# Designing a minibinder for an outer membrane lipoprotein-sorting protein from Haloarculaceae

Target sequence: MVRGRAVAVVALVLLAGCQGFDGGGDKTVTPAPVPTASGEGVGDADAIAERHRAALSNRSYTATAVWRVTYPNGSTGRLTDTFVVSDGPTYSYERRQRGSYPGDRDDISIYQTDDTEFVRLRAENGTTDVRTRPTTGFDDTSLSDFVRGLLDRFDLAVEQTTDRAVLTGSQHEFRTIPLPGDLRNGRNATVEATIRDGVVRQMTVSGRADHPDSGQSVGVSISLTVERVGRSEPERPAWANESAAGG

Starting binder: MKRRFNFEFLMIFFSLVSIDDYDELFDLGEEYSDEFSKAKSDDEREEVVKRFREKVEEIKEERR

Modelled complex:
């Protein structure tokens, strides 16, 4: 990468458009500046999330969300959601659980085509079932509401460079962080995120929460990673076939 | 016009459903996902999720 990871992309450099910079200079895609509320250094969560949604529109990508719990004795639990999104209607989704993340739940896998959604549910005892339905549209595949919701809980500082921005922040007083598994009172959180080409490429929230059963304070983290933008393709799994698609 | 699922809500939905109740809860999930997507604030989104959890619990209690 000659000028950082993103500069090869300022394709639309404002050659005659509205983007407001000198065209294809260093082949530039000069990454759009991260929106700020007032002057340098203060992030605007709504604007960042909208830019994220717009940048991923009609693009393929892989998005991974991970929730982690760390117990006082050092043991951990992890819940991982992976979305593989094509530039068309096809996507896949998978949830995996490792260790002791709170809550009983089935493993979930989804494969969706332009007309059929295949869902596989697997219970803890190994029982599996596959459902099919006509494809339901998605309002927001980019997870922009997830990005907005998390960032909106923080006072955001923005450090902008030529090819990316780094956000850091501390949680607003009285705003809790939502967490799956009935973990409650997400608190004392900090955030760090990296934005390139309008997309939140990595975001990590770290803090504390209360365990739903014992009430004990546990460490928690939430991460989002978006990668393979423009280079992602979901594969049809063996369990999503015509016989399961009975319709 | 069609209902749409929000990916964030999908993550919540699959935290709550199982093989035994997927078919019963899916349409409800789509309805609440639509409401979640239309919410204008984090407080509204949290309230949608809270109501959905409560409705799911009611349905599960009726079954056993």
């Amino acid at each position: 990468m000659v000028r950082g990871r993103a500069v090869a992309v300022v394709a639309l450099v404002l050659l005659a458009g509205c983007q407001g910079f000198d065209g294809g200079g260093d082949k530039t895609v000069t990454p759009a500046p991260v929106p700020t509320a007032s002057g340098e250094g203060v992030g605007d969560a709504d604007a960042i999330a909208e830019r994220h949604r717009a940048a991923l529109s009609n693009r393929s990508y892989t998005a991974t969300a991970v929730w982690r719990v760390t117990y006082p004795n050092g043991s951990t639990g992890r819940l991982t959601d992976t979305f593989v999104v094509s530039d068309g209607p096809t996507y896949s989704y998978e949830r995996r659980q490792r260790g002791s993340y709170p809550g009983d739940r089935d493993d979930i896998s989804i494969y969706q085509t332009d007309d059929t959604e295949f869902v596989r549910l697997r219970a803890e005892n190994g029982t599996t079932d596959v459902r099919t339905r006509p494809t339901t549209g998605f309002d927001d595949t980019s997870l922009s509401d997830f990005v907005r919701g998390l960032l909106d809980r923080f006072d955001l500082a923005v450090e902008q460079t030529t090819d990316r921005a780094v956000l850091t922040g501390s949680q607003h007083e009285f705003r809790t962080i939502p967490l799956p598994g009935d973990l409650r009172n997400g608190r004392n959180a900090t955030v760090e995120a990296t934005i390139r080409d309008g997309v939140v490429r990595q975001m990590t929230v770290s803090g504390r929460a209360d365990h739903p059963d014992s009430g004990q304070s546990v460490g928690v983290s939430i991460s989002l990673t978006v990668e393979r933008v423009g280079r992602s393709e979901p594969e049809r799994p063996a369990w999503a076939n015509e016989s399961a698609a009975g319709g | 016009m069609k209902r749409r699922f929000n990916f964030e809500f999908l993550m919540i939905f699959f935290s709550l459903v199982s093989i035994d109740d997927y078919d019963e809860l899916f349409d409800l999930g789509e309805e609440y996902s639509d409401e979640f997507s239309k919410a204008k604030s984090d407080d509204e989104r949290e309230e949608v999720v809270k109501r959905f959890r409560e409705k799911v619990e009611e349905i599960k209690e009726e079954r056993r």

All structures and effects on binding described here are computed predictions, not laboratory measurements.

## 1. M11K and I19Y

This variant brings a large predicted loss against the starting design, our first reference, and cannot be placed confidently. In the reference, binder Met11 nestles against target Trp67, Phe83 and Phe146, and Ile19 against target Leu121 and Ala123. Lysine may bury a charge, or tyrosine may be too bulky.

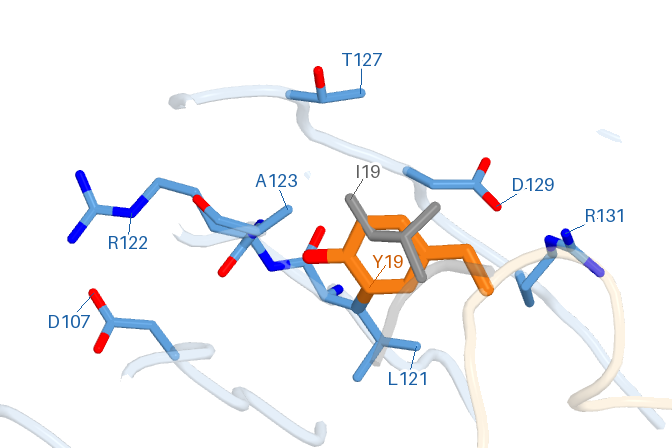
I19Y beside target Leu121, Ala123 and Arg131, with the old side chain gray, the new one orange and target residues blue. Dashes in these pictures mark polar contacts in a single prediction; some don't hold up in repeat predictions, and the text doesn't count them.

## 2. F7I and F26H

The pair scores below the reference. In the binder's first helix, the shorter, branched Ile7 keeps target Phe83, Phe138 and Leu143 but gives up Val85, Tyr91 and Thr141. Binder His26 gains a hydrogen bond to target Arg133, so reduced packing at position 7 seems the likelier cause.

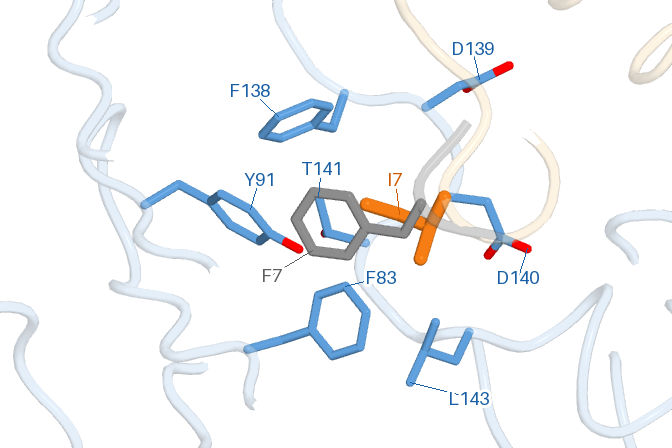
F7I among target Phe83, Tyr91, Phe138 and Leu143.

## 3. L16Y and F26Y

Here we get a predicted gain, and a new reference. Binder Tyr16 only grazes target Asp182, while Tyr26 lies against target Arg133 as phenylalanine did. The pose shifts, bringing the binder's N-terminus onto target Gly137 and Phe138. Neither tyrosine's contacts clearly explain the gain.

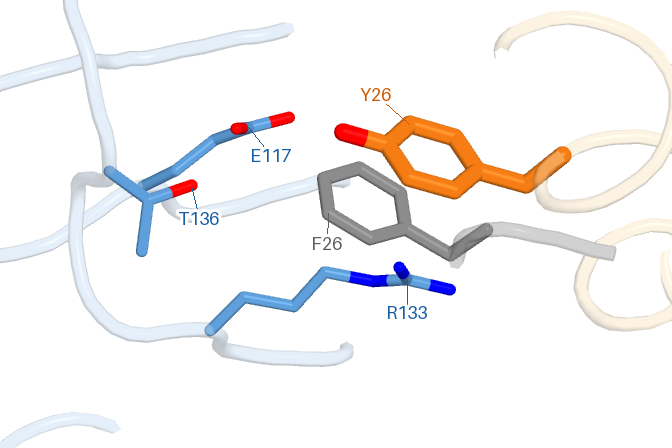
F26Y near target Glu117, Arg133 and Thr136.

## 4. S15G and R53L

By the model, this variant is less likely to bind. Binder Ser15 loses its backbone hydrogen bond to target Arg105 and its contact with Pro180, and glycine may loosen the helix. In the third helix, leucine removes Arg53's salt bridge to target Asp182. The binder adopts a different pose, and either replacement could be responsible.

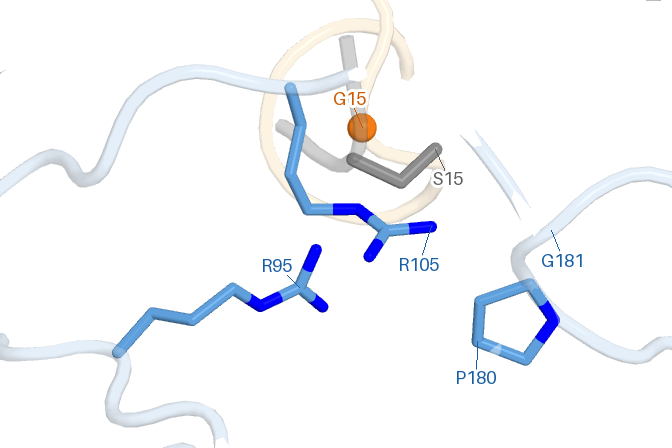
S15G near target Arg95, Arg105 and Pro180.

## 5. F5M and L25N

These replacements score above the reference and are carried forward. Binder position 5 only brushes the target before and after, and position 25 has no lasting contact, so the effect is probably indirect. In the shifted pose, the N-terminal contacts disappear, while binder Phe7 reaches target Val85 and Tyr91 and Glu8 hydrogen-bonds to the backbone of target Phe146.

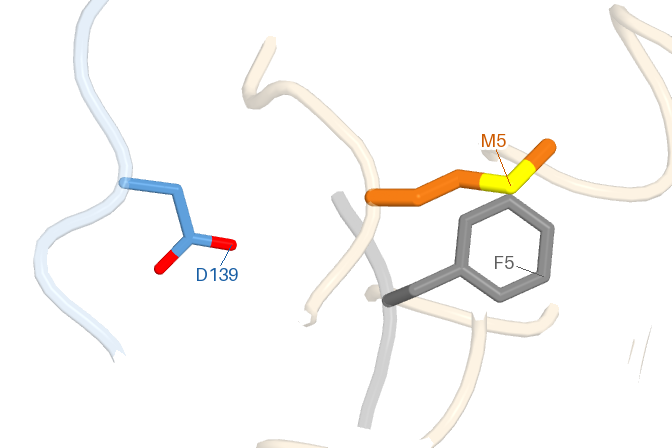
F5M beside target Asp139.

## 6. S15Y and D42Y

The predicted loss is large. Binder Tyr15 trades serine's hydrogen bond to target Arg95 for loop contacts around Gly103 and Pro180. Tyr42 removes a like-charge pairing with target Asp152 and touches Pro178. Meanwhile, binder Ile19 slips off target Asp106 and Ala123, suggesting that the added bulk disturbs the existing fit.

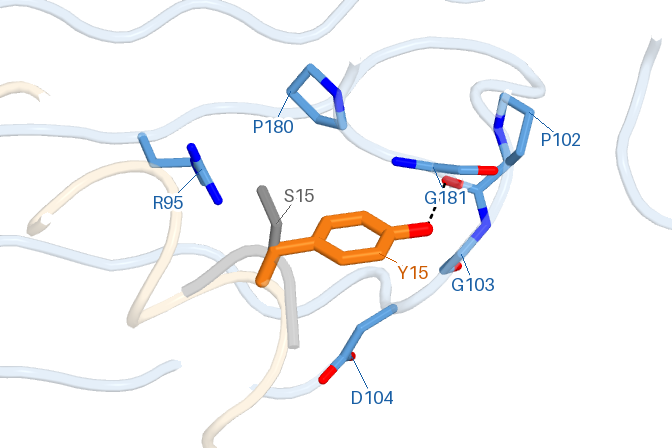
S15Y with target Arg95, Gly103, Pro180 and Gly181.

## 7. R4K and L10P

This variant scores far below the reference, and its placement is uncertain. Binder Arg4 had rested on target Asp139, and lysine preserves its charge. Leu10 had packed against target Tyr93 and Ile110 from within the first helix. Proline cannot donate a helical backbone hydrogen bond, making it the stronger suspect.

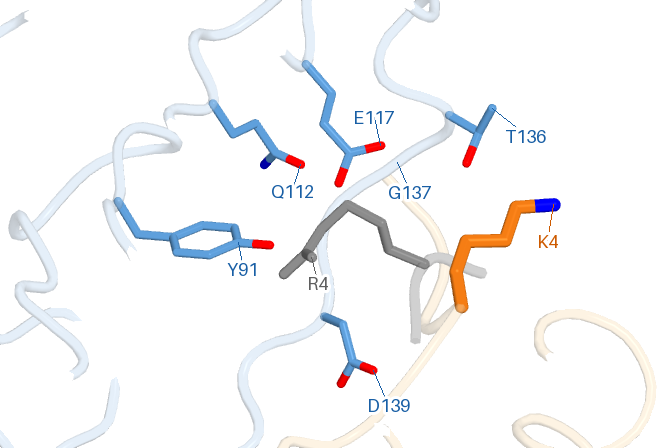
R4K, with the variant overlaid on the earlier pose, near target Gly137 and Asp139.

## 8. L10P and I59V

The model finds this pair much less likely to bind. Binder position 59 stays clear of the target, whereas Pro10 leaves target Tyr93 and Ile110 for Phe138. The pose shifts, and binder Phe7 and Glu8 lose contacts too. Two large predicted losses sharing L10P point toward a disrupted first helix.

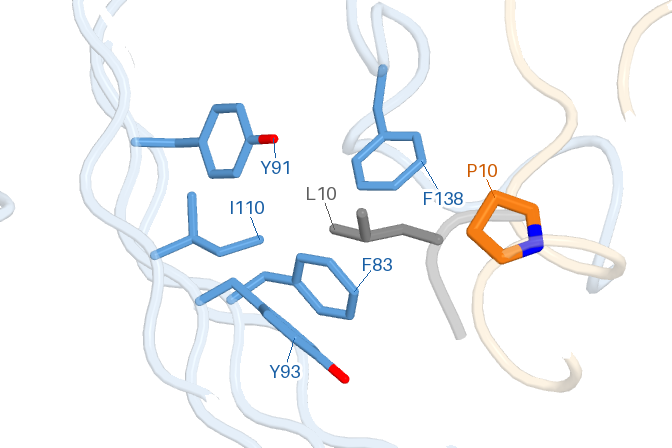
L10P among target Tyr93, Ile110 and Phe138.

## 9. M1P and R45N

We see a large predicted loss. Binder position 1 makes no stable contact either way, and Asn45 removes an apparent repulsion between Arg45 and target Arg148. Binder Ile19 does lose target Asp106 and Ala123, but the contacts at the replaced positions leave the result unexplained.

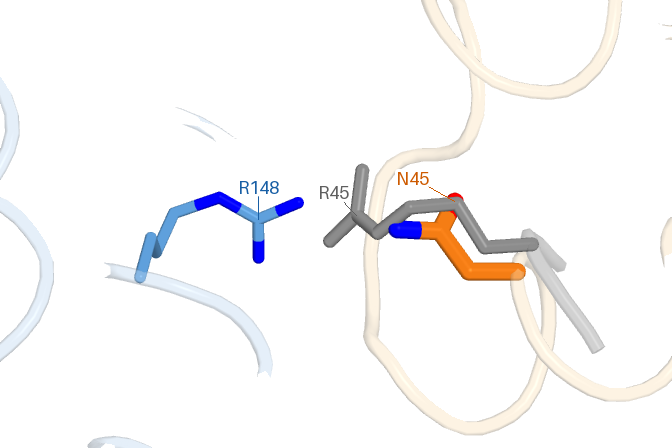
R45N beside target Arg148.

## 10. F14W and E46D

The variant falls below the reference in score. Binder Trp14 keeps target Tyr93 and Ile108 and extends to Val119 and Leu121, while Asp46 preserves the salt bridge to target Arg153. However, binder Tyr22 loses target Val119, and Ile19 loses Ala123. The larger ring may be crowding its own neighbors.

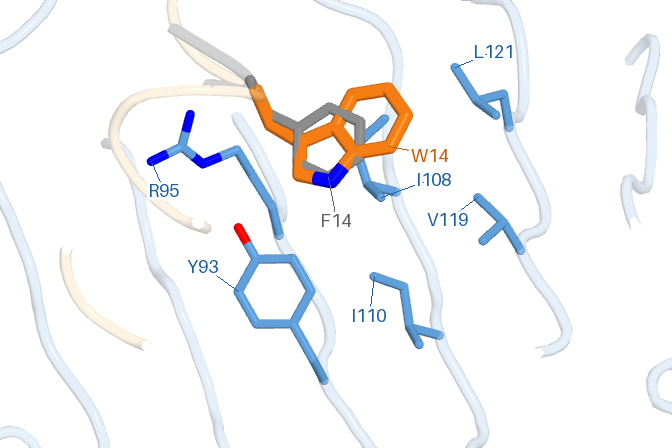
F14W against target Tyr93, Ile108, Val119 and Leu121.

## 11. I19V and Y22E

Binding is far less likely with these replacements, by the model. In the binder's second helix, Val19 retains target Leu121 but loses Asp106 and Ala123. Tyr22 had covered target Val119, Leu121 and Arg131, and glutamate holds none of them. This patch appears to need nonpolar surface, even with an arginine nearby.

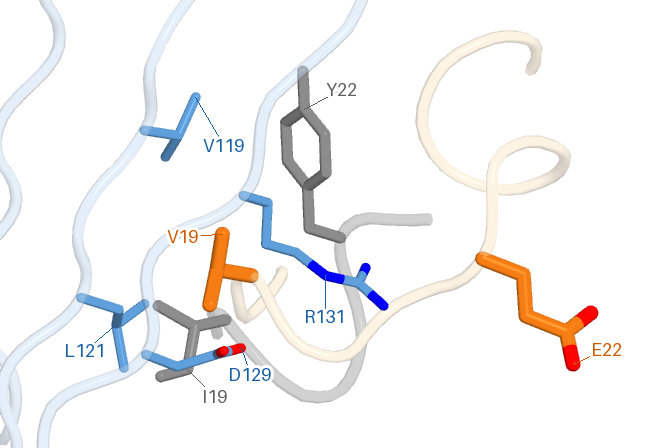
I19V and Y22E, with the old binder overlaid on the new pose, near target Val119, Leu121 and Arg131.

## 12. R4K and F7M

A predicted gain makes this variant the reference. Binder Lys4 extends arginine's contact with target Asp139 to Gly137 and Phe138. Met7 keeps target Phe83 and Leu143, exchanges Val85, Tyr91 and Thr141 for Tyr61, Phe138 and Ser142, and forms a backbone hydrogen bond with Asp139. Binder Met5 and Glu8 also gain hydrogen bonds to this target loop.

Flexible, unbranched methionine may fit where isoleucine did not, though we cannot separate its contribution from lysine's. The reappearance of R4K further implicates proline in variant 7.

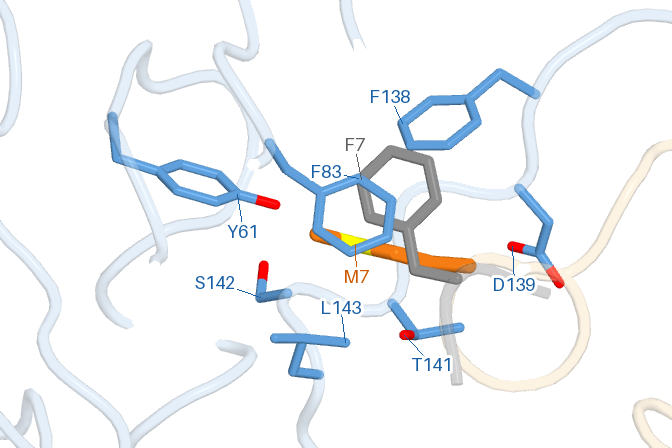
F7M among target Tyr61, Phe83, Phe138 and Leu143.

## 13. K2Q and D23E

This pair gives a predicted loss. Binder position 2 gives up a glancing contact with target Thr136, while the longer Glu23 forms salt bridges with both target Arg131 and Arg133. Yet the new hydrogen bonds from binder Met5 to target Gly137 and from Glu8 to Thr141 vanish, perhaps outweighing the extra charge pair.

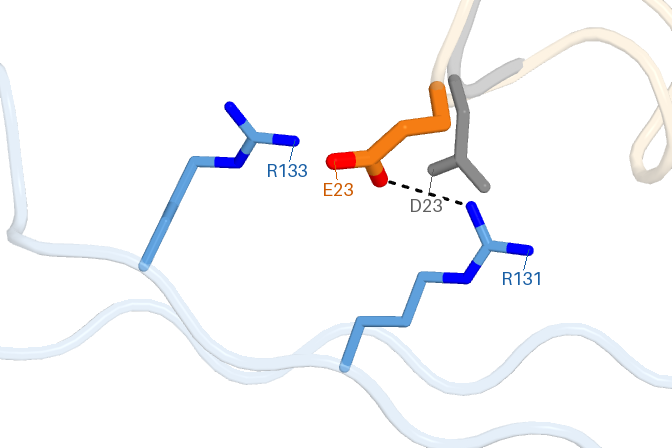
D23E facing target Arg131 and Arg133.

## 14. R3I and Y16T

By the model, the variant is less likely to bind. Binder position 3 still skims target Thr136, and Thr16 loses tyrosine's light touch on target Ile177. Elsewhere, binder Met7 loses target Tyr61 and Leu10 loses Phe83. Threonine is a poor helix former and might unsettle that packing.

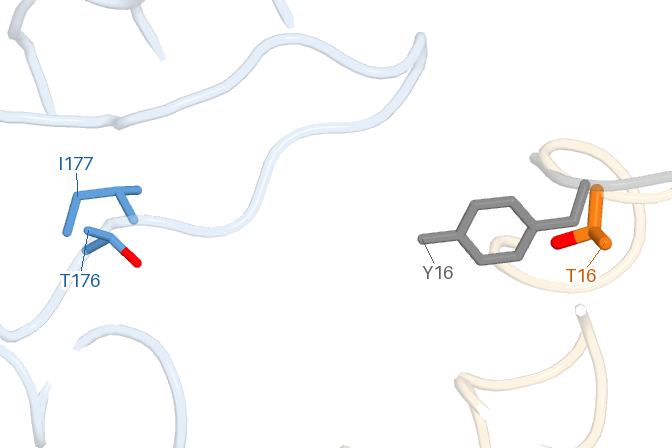
Y16T near target Thr176 and Ile177.

## 15. Y22H and D43R

Together these score far below the reference. The smaller, more polar binder His22 keeps only target Leu121, losing Val119, Arg131 and the hydrogen bond to Arg133. Reversing the charge at binder position 43 removes a salt bridge to target Arg175. Both could matter, although variant 11 also suggests that Tyr22 is hard to replace.

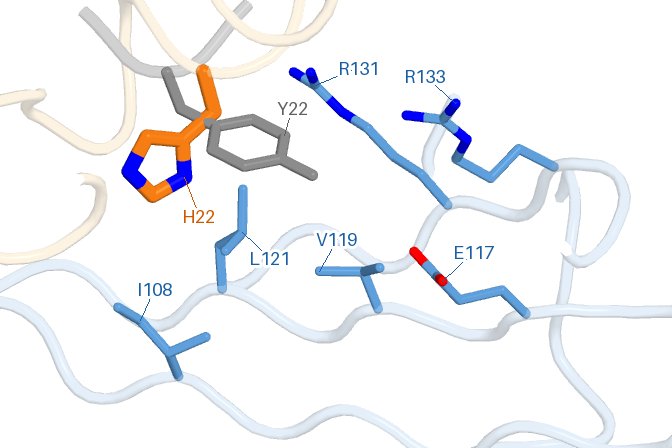
Y22H near target Val119, Leu121, Arg131 and Arg133.

## 16. E30L and D42G

The prediction is essentially unchanged, so the reference stays. Binder Leu30 rests on target Thr136 as glutamate did. Gly42 loses a salt bridge to target Arg148 and contact with Arg175, but also escapes the like charge of Asp152. These effects may cancel.

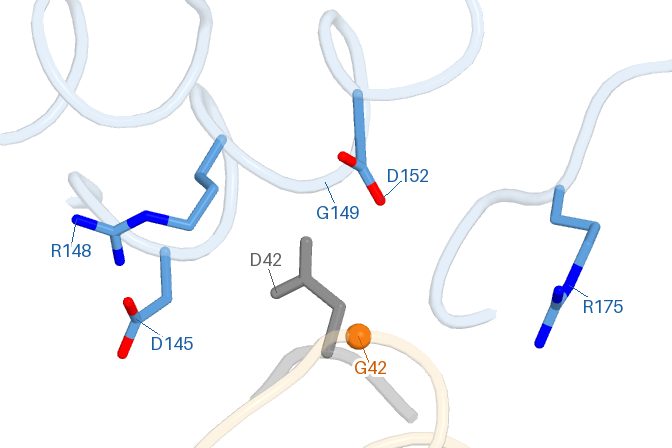
D42G near target Arg148, Asp152 and Arg175.

## The final design and what this target wants

Variant 12 is the best overall, carrying R4K, F5M, F7M, L16Y, L25N and F26Y. It shows a large predicted gain over the start, with a confidently modelled interface.

Final binder: MKRKMNMEFLMIFFSYVSIDDYDENYDLGEEYSDEFSKAKSDDEREEVVKRFREKVEEIKEERR

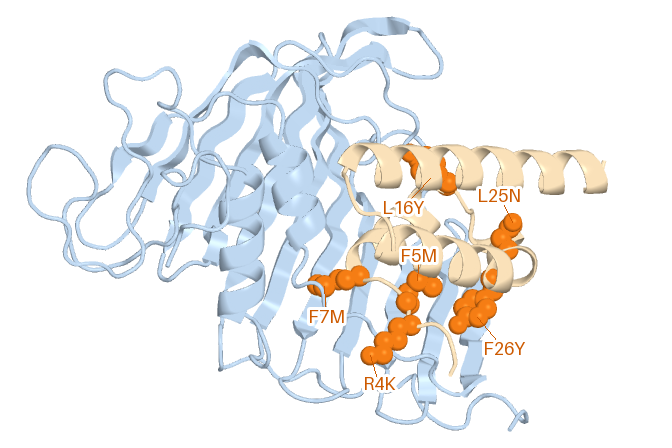
The final complex, with the target pale blue, the binder pale orange and side chains differing from the start as orange spheres.

The predictions favor an intact first helix with a hydrophobic face: binder Met7, Leu10, Met11 and Phe14 against target Phe83, Tyr93, Trp67 and Ile110. In the second helix, they favor Ile19 and aromatic Tyr22 over target Leu121, with Tyr26 against Arg133.

Around that core, the preferred designs hydrogen-bond to the target's Gly137–Phe146 stretch through binder Met5, Met7 and Glu8. They keep a small, polar Ser15 beside target Arg95, and pair binder Asp23, Asp43 and Arg53 with target Arg131, Arg175 and Asp182.

Because replacements came in pairs, individual preferences remain inferences. The predictions argue against proline at binder position 10, charge at 11, extra bulk at 14, 15 or 19, and smaller side chains at 19 or 22. An added contact is no guarantee of a predicted gain, especially when established packing slips elsewhere.